A tryptophan, with a broad ring that can both pack against neighbours and donate a hydrogen bond, marks one side of this site on the pyridoxamine 5'-phosphate oxidase N-terminal domain-containing protein from Mycobacteriales.

Target sequence: MTTVADVADAKYVLLTTFRKDGTPVATPIWAVRDGADLVVWTVADSWKVKRLRRNPSVLVQACDARGKKTTGPEVAGTGEVVDGGEAGSKIAKKYGVLGWLTVTGSKLRRGADGTVGIRVRDAA

Starting minibinder, 76 residues: SRELMRLIALGLITIIKIGIVEKVMSELNHFVNEQKDQNSPAVRRARGKLAVLRGIRQYLIAKLERYARQIEKILQ

The predicted pose of the binder on its target:
Amino acid sequence: MTTVADVADAKYVLLTTFRKDGTPVATPIWAVRDGADLVVWTVADSWKVKRLRRNPSVLVQACDARGKKTTGPEVAGTGEVVDGGEAGSKIAKKYGVLGWLTVTGSKLRRGADGTVGIRVRDAA
Amino acid sequence: SRELMRLIALGLITIIKIGIVEKVMSELNHFVNEQKDQNSPAVRRARGKLAVLRGIRQYLIAKLERYARQIEKILQ
Repeated sequence: MTTVADVADAKYVLLTTFRKDGTPVATPIWAVRDGADLVVWTVADSWKVKRLRRNPSVLVQACDARGKKTTGPEVAGTGEVVDGGEAGSKIAKKYGVLGWLTVTGSKLRRGADGTVGIRVRDAA
Repeated sequence: SRELMRLIALGLITIIKIGIVEKVMSELNHFVNEQKDQNSPAVRRARGKLAVLRGIRQYLIAKLERYARQIEKILQ
């Protein structure tokens, strides 16, 4: 049975959050495995974080860079907003120089509180 | 070295530019996603802006990837 952590091993993950009316909104994103969990790093002031705070149910699935082609199963999870610094460090470690530039540049633009992580656990 | 520092600076500047483009795209996508009438002039204008911004973003990402590869080569 595929877990959210298994999906996190992909280079890109399609993360689905839900609007208040239940409409899914899918975005390709970088992800990293952290034990049993999938962790992403994102802008704190973003619509996906707003949606997740209201409804923590998410779906994750491996995808290409543009989120157009998906591979493997779509896995249900529950997301929790977590510290952006720690999540950013994990992402930078996985994605090499490109990851480091992305995290560092975003911190310069947005400050320490401008990013958050999302920790995804398998759905209960 | 001077070349390494130059590439890091260019990479960080490019990330900032991408962030700006992505913020505008995020607000336009949100607007489009909330509209009941997908054929209105306002939605058509937003989609046109999104198409242009997608091209700009792709160009900036390609530049960033090139800087990252050059940095990696220096660090080997």

That tryptophan is W47. The target also offers a largely hydrophobic helical stretch running from V97 to R109 and R110. The binder's first helix spans both regions, while its second lies against target V97, L98 and L101. Every structure and outcome here reflects a prediction model's view of the interface, and none comes from an experiment. Mutations are always in the binder, and each variant is compared with the template, the best design so far.

## Variant 1: E27M and H30I

With E27M and H30I in the first helix, predicted binding is greatly reduced. In the template, both residues rest against target W47, and E27 also hydrogen bonds to it. Neither replacement keeps a steady target contact, which suggests that hydrophobicity alone is not enough to engage this ring.

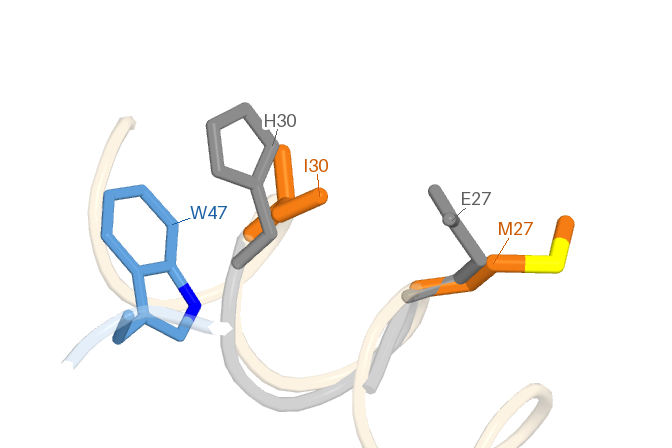
E27M and H30I near target W47, with the old binder overlaid on the new pose, old side chains gray, new ones orange and the target residue blue. Each close-up shows one of several predicted models, with close polar atoms joined by dashes; the text follows the consensus of the predictions, so the two can differ.

## Variant 2: S26F and N33Y

The first-helix pair S26F and N33Y ranks worse. Phenylalanine packs against target W47, which serine only grazes, while tyrosine trades a backbone hydrogen bond with target R19 for packing. The tyrosine may cost more than the phenylalanine gains, but their effects are not separated.

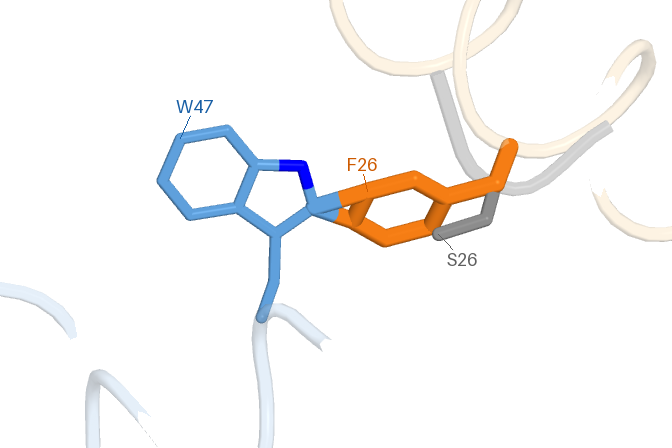
S26F beside target W47.

## Variant 3: I20L and N33S

I20L and N33S leave predicted binding essentially unchanged. On the first helix, L20 sits more fully against target R109 than isoleucine does, while S33 gives up the hydrogen bond with target R19. Either both effects are small or they cancel.

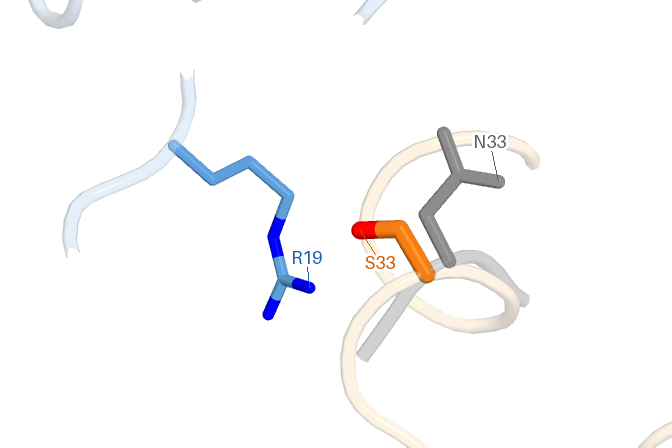
N33S beside target R19.

## Variant 4: I16F and N33E

When I16F is paired with N33E, computed binding goes down sharply. F16, on the first helix, remains at the fringe of target R109. E33 replaces the backbone hydrogen bond with salt bridges to target R19 and R51, and touches W47. However, binder I8 loses target W100 and binder L12 loses target T104, so the new charge pairs may come at the expense of packing elsewhere.

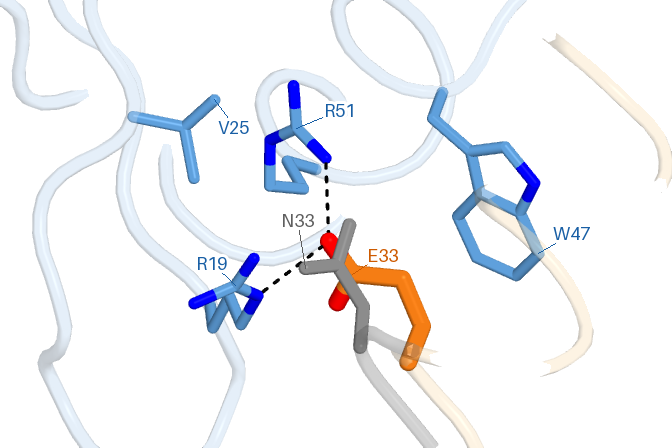
N33E with target R19, W47 and R51, the old binder overlaid on the new pose.

## Variant 5: G11M and G19E

G11M and G19E replace first-helix glycines, and the variant is predicted to bind much more weakly. Where the glycines hardly meet the target, M11 reaches its L98 and L101, and E19 forms salt bridges with its R109 and R110. Yet the binder shifts, losing packing against target W100, T104 and G105. One or both glycines may be what lets the helix lie close.

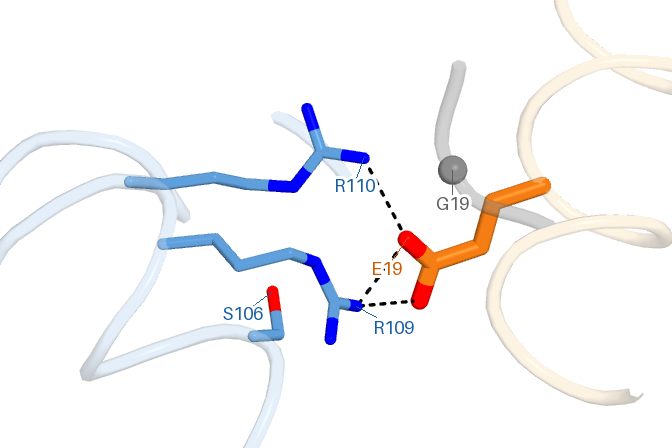
G19E with target S106, R109 and R110.

## Variant 6: A68W and E72V

In the second helix, A68W with E72V ranks far worse. The template's A68 nestles against target V97 and L98, and its E72 also meets V97. The variant cannot be placed reliably on the target. Crowding by tryptophan is a plausible cause, though E72V may contribute.

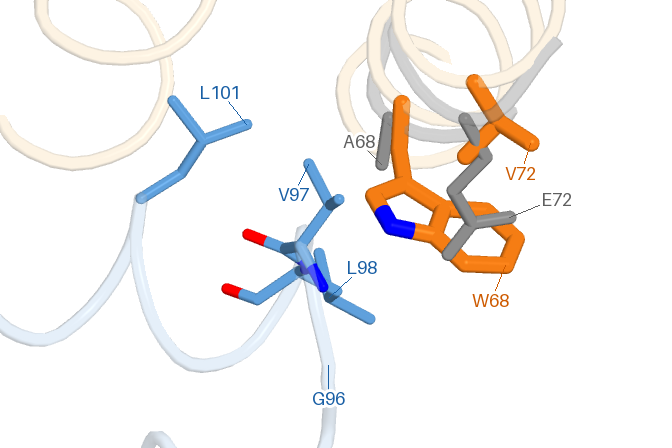
A68W and E72V overlaid on the earlier pose, near target V97, L98 and L101.

## Variant 7: I20V and L75P

Computed binding holds about level with I20V and L75P. V20 skims target R109 just as isoleucine does. Near the binder's C-terminus, P75 loses leucine's faint contact with target V97. Proline usually disrupts helices, but here there is probably little helix left to disturb.

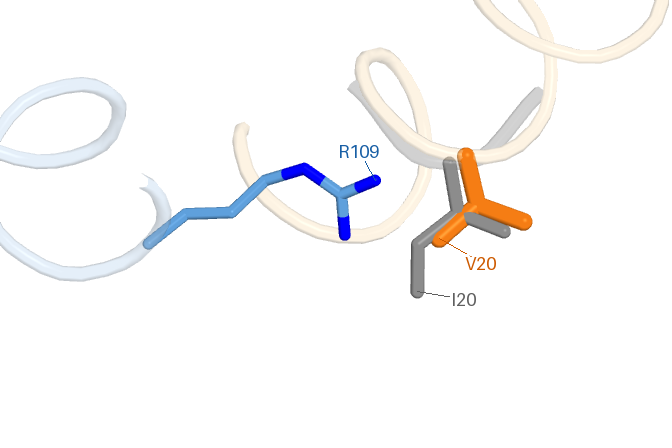
I20V beside target R109.

## Variant 8: N33Q and A68L

Predicted binding is far weaker after N33Q and A68L. No dependable arrangement emerges to show what becomes of the old contacts with target R19, V97 and L98. As in variant 6, a larger side chain replaces binder A68, again suggesting limited room.

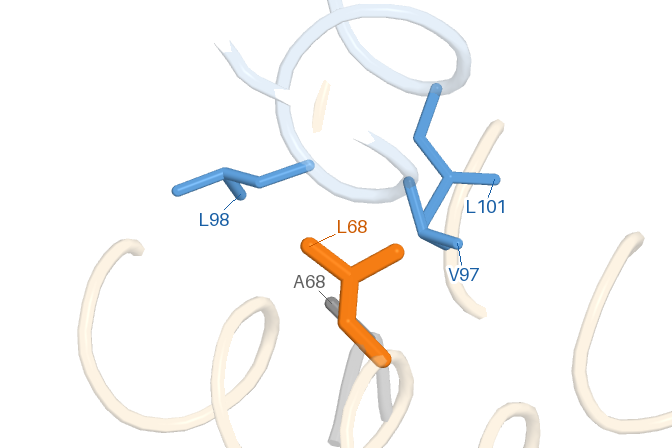
A68L overlaid on the earlier pose, near target V97, L98 and L101.

## Variant 9: I15T and S26F

With I15T and S26F, predicted binding is improved, and this variant becomes the template. On the first helix, the smaller T15 keeps target L101 but lets go of T102 and G105. F26 reaches well beyond the old serine, lying against target D45, S46, W47 and K50. Elsewhere, binder L12 gains target L108, binder E65 gains target L98, and binder E22 forms a salt bridge with target R110.

The broad aromatic contact is an appealing explanation. Still, S26F also appears in variant 2, which ranks worse, so the accompanying mutation matters.

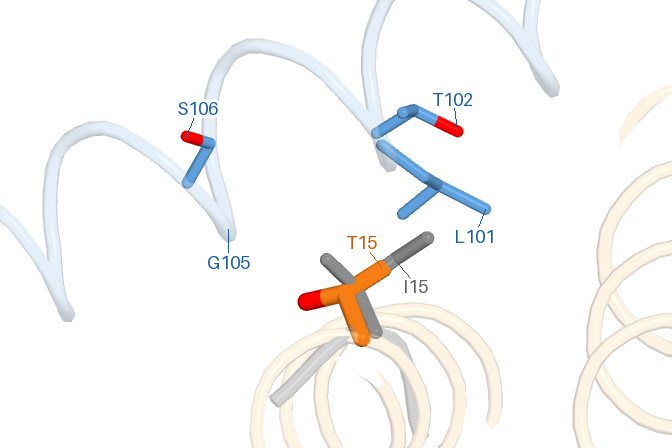
I15T with target L101, T102, G105 and S106.

## Variant 10: T15V and R54D

T15V and R54D make computed binding go up, and both are carried forward in the new template. Valine resembles threonine with a methyl in place of the hydroxyl, and it recovers packing on target T102 and G105 while keeping L101. On the second helix, R54 has no steady partner, whereas D54 forms a salt bridge with target R66. Binder Q58 also settles against R66, and binder G19 gains a backbone hydrogen bond with target R109. Either the nonpolar fit or the charge reversal could account for the gain.

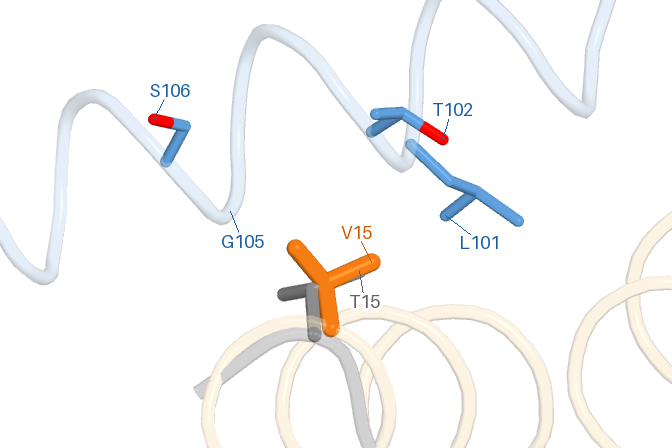
T15V with target L101, T102, G105 and S106.

## Variant 11: L64K and I71T

The second-helix mutations L64K and I71T greatly reduce predicted binding. In the template, L64 covers target L98 and L101, and I71 covers target V97 and L101. The variant has no trustworthy placement, probably because a charged lysine and a small polar threonine are poor partners for this hydrophobic patch.

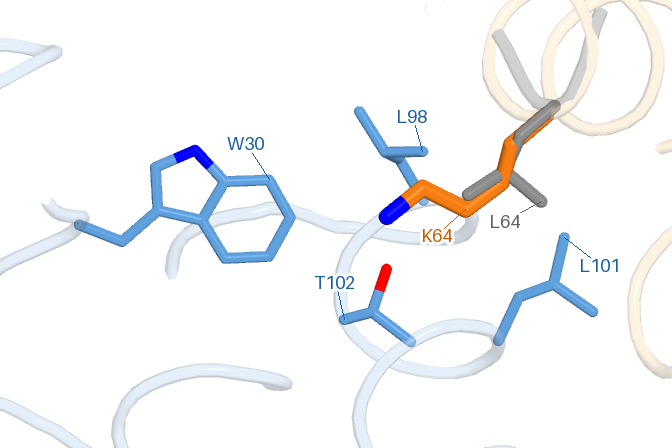
L64K overlaid on the earlier pose, near target W30, L98, L101 and T102.

## Variant 12: L12F and V15N

The variant carrying L12F and V15N ranks far worse. F12 keeps target L101 and T104 but exchanges L108 for W100 and G105. N15 abandons valine's packing on target L101, T102 and G105 to hydrogen bond with R109. Binder G19 and Q58 also lose their contacts with target R109 and R66, respectively. The new hydrogen bonds seem a poor substitute for packing, although the bulk of F12 may share the blame.

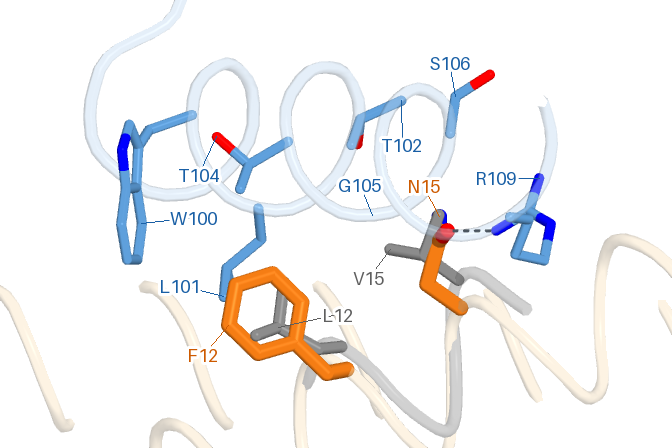
L12F and V15N with target W100, L101, T104, G105 and R109.

## Variant 13: I16D and I20Y

After I16D and I20Y, predicted binding is about the same. Both isoleucines lie at the margin of target R109. D16 forms a salt bridge with it, while Y20 stays peripheral. Binder G19 loses its hydrogen bond to that arginine, so one polar interaction may simply replace another.

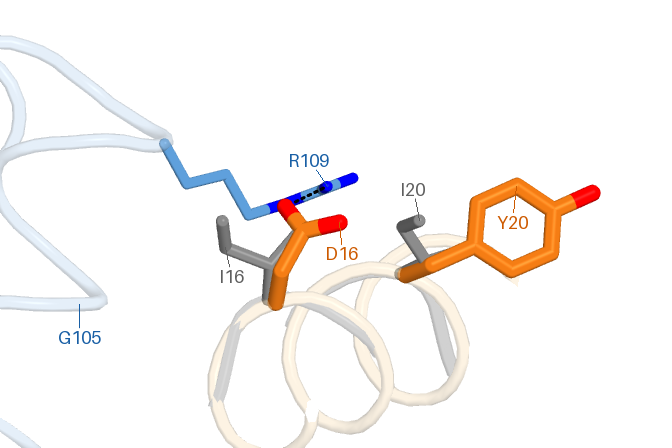
I16D and I20Y near target G105 and R109.

## Variant 14: N29R and K49I

N29R in the first helix and K49I in the second make no real difference to computed binding. Neither position has a steady target contact before or after mutation, which fits the neutral result.

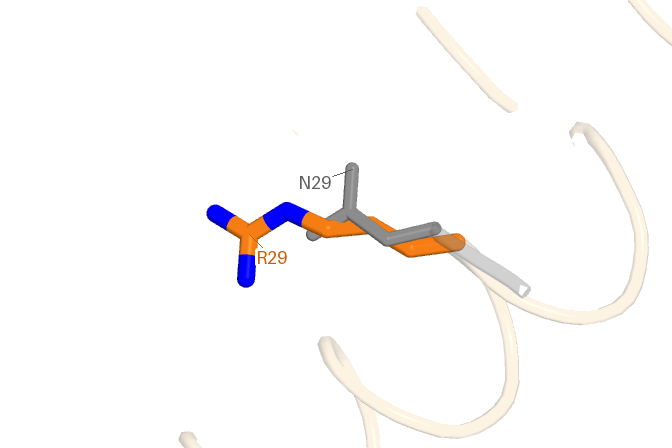
N29R, with no target residue close enough to draw.

## Variant 15: H30W and I71Y

With H30W and I71Y, the binder is predicted to bind more weakly. W30 keeps histidine's contact with target W47 and adds K50, and binder I8 gains target L101. Y71, however, retains target V97 while losing L101, and binder A68 comes away from V97. Looser packing along the second helix may outweigh the gains along the first.

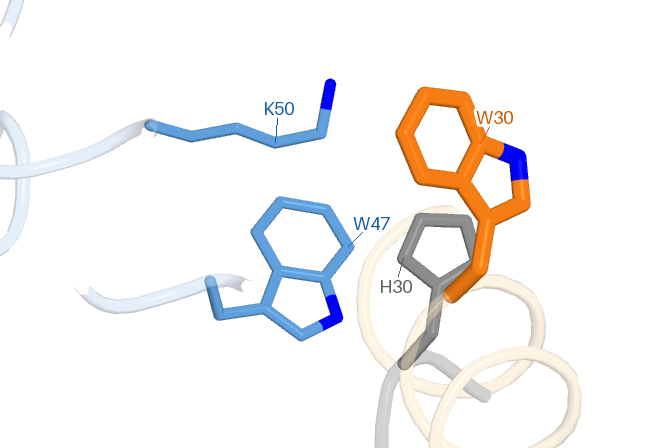
H30W beside target W47 and K50.

## Variant 16: Q58V and A68W

Q58V and A68W send computed binding steeply down. In the template, Q58 lies against target R66 and A68 against target V97 and L98, but the variant's position is too uncertain to assign contacts. Every enlargement of A68 has this result, each with a different partner mutation, which points to crowding without isolating it.

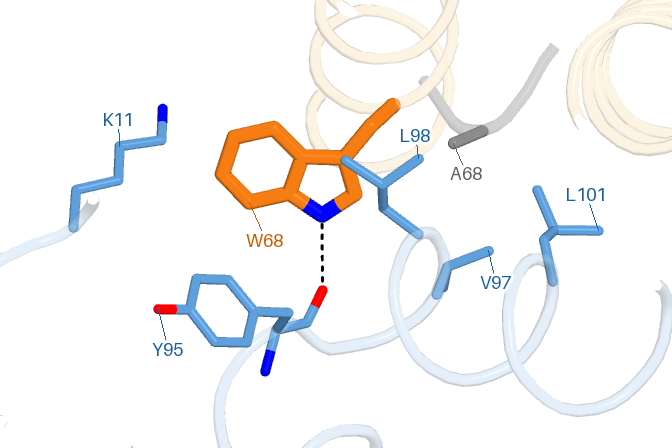
A68W with target Y95, V97, L98 and L101.

## The resulting design

The best design overall is variant 10, which ranks far better than the start and has a confidently predicted interface. Its net mutations are I15V, S26F and R54D.

Final sequence: SRELMRLIALGLITVIKIGIVEKVMFELNHFVNEQKDQNSPAVRRARGKLAVLDGIRQYLIAKLERYARQIEKILQ

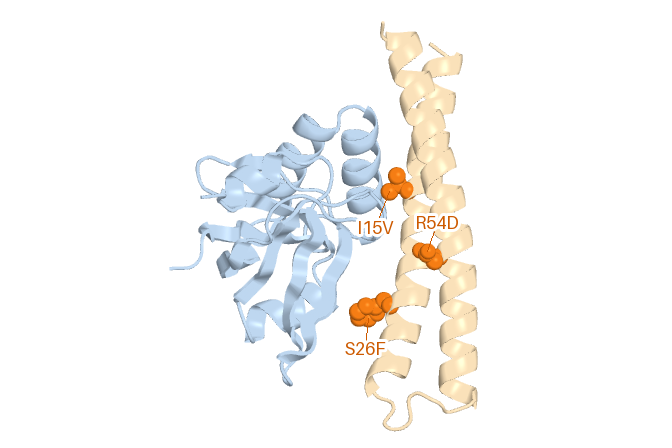
The final complex, with the target pale blue, the binder pale orange and the side chains from I15V, S26F and R54D as orange spheres.

## What this target wants

The predictions favor closely fitted aliphatic side chains around target V97, L98 and L101, supplied by binder L12, V15, L64 and I71, with I8 against target W100. They also favor keeping binder A68 small, along with the glycines at 11 and 19. At target W47, the preferred design presents the rings of F26 and H30. At target R66, it offers an acidic D54 with Q58 alongside. Because the mutations come in pairs, these individual preferences remain inferences.

The predictions disfavor bulk at binder position 68, polar replacements at 64 and 71 together, and the combination of F12 with N15. The substitutions tried at peripheral positions 20, 29, 49 and 75 appear tolerated. An added salt bridge is no guarantee of stronger predicted binding, and it accompanies improvement here only when the hydrophobic packing is largely preserved.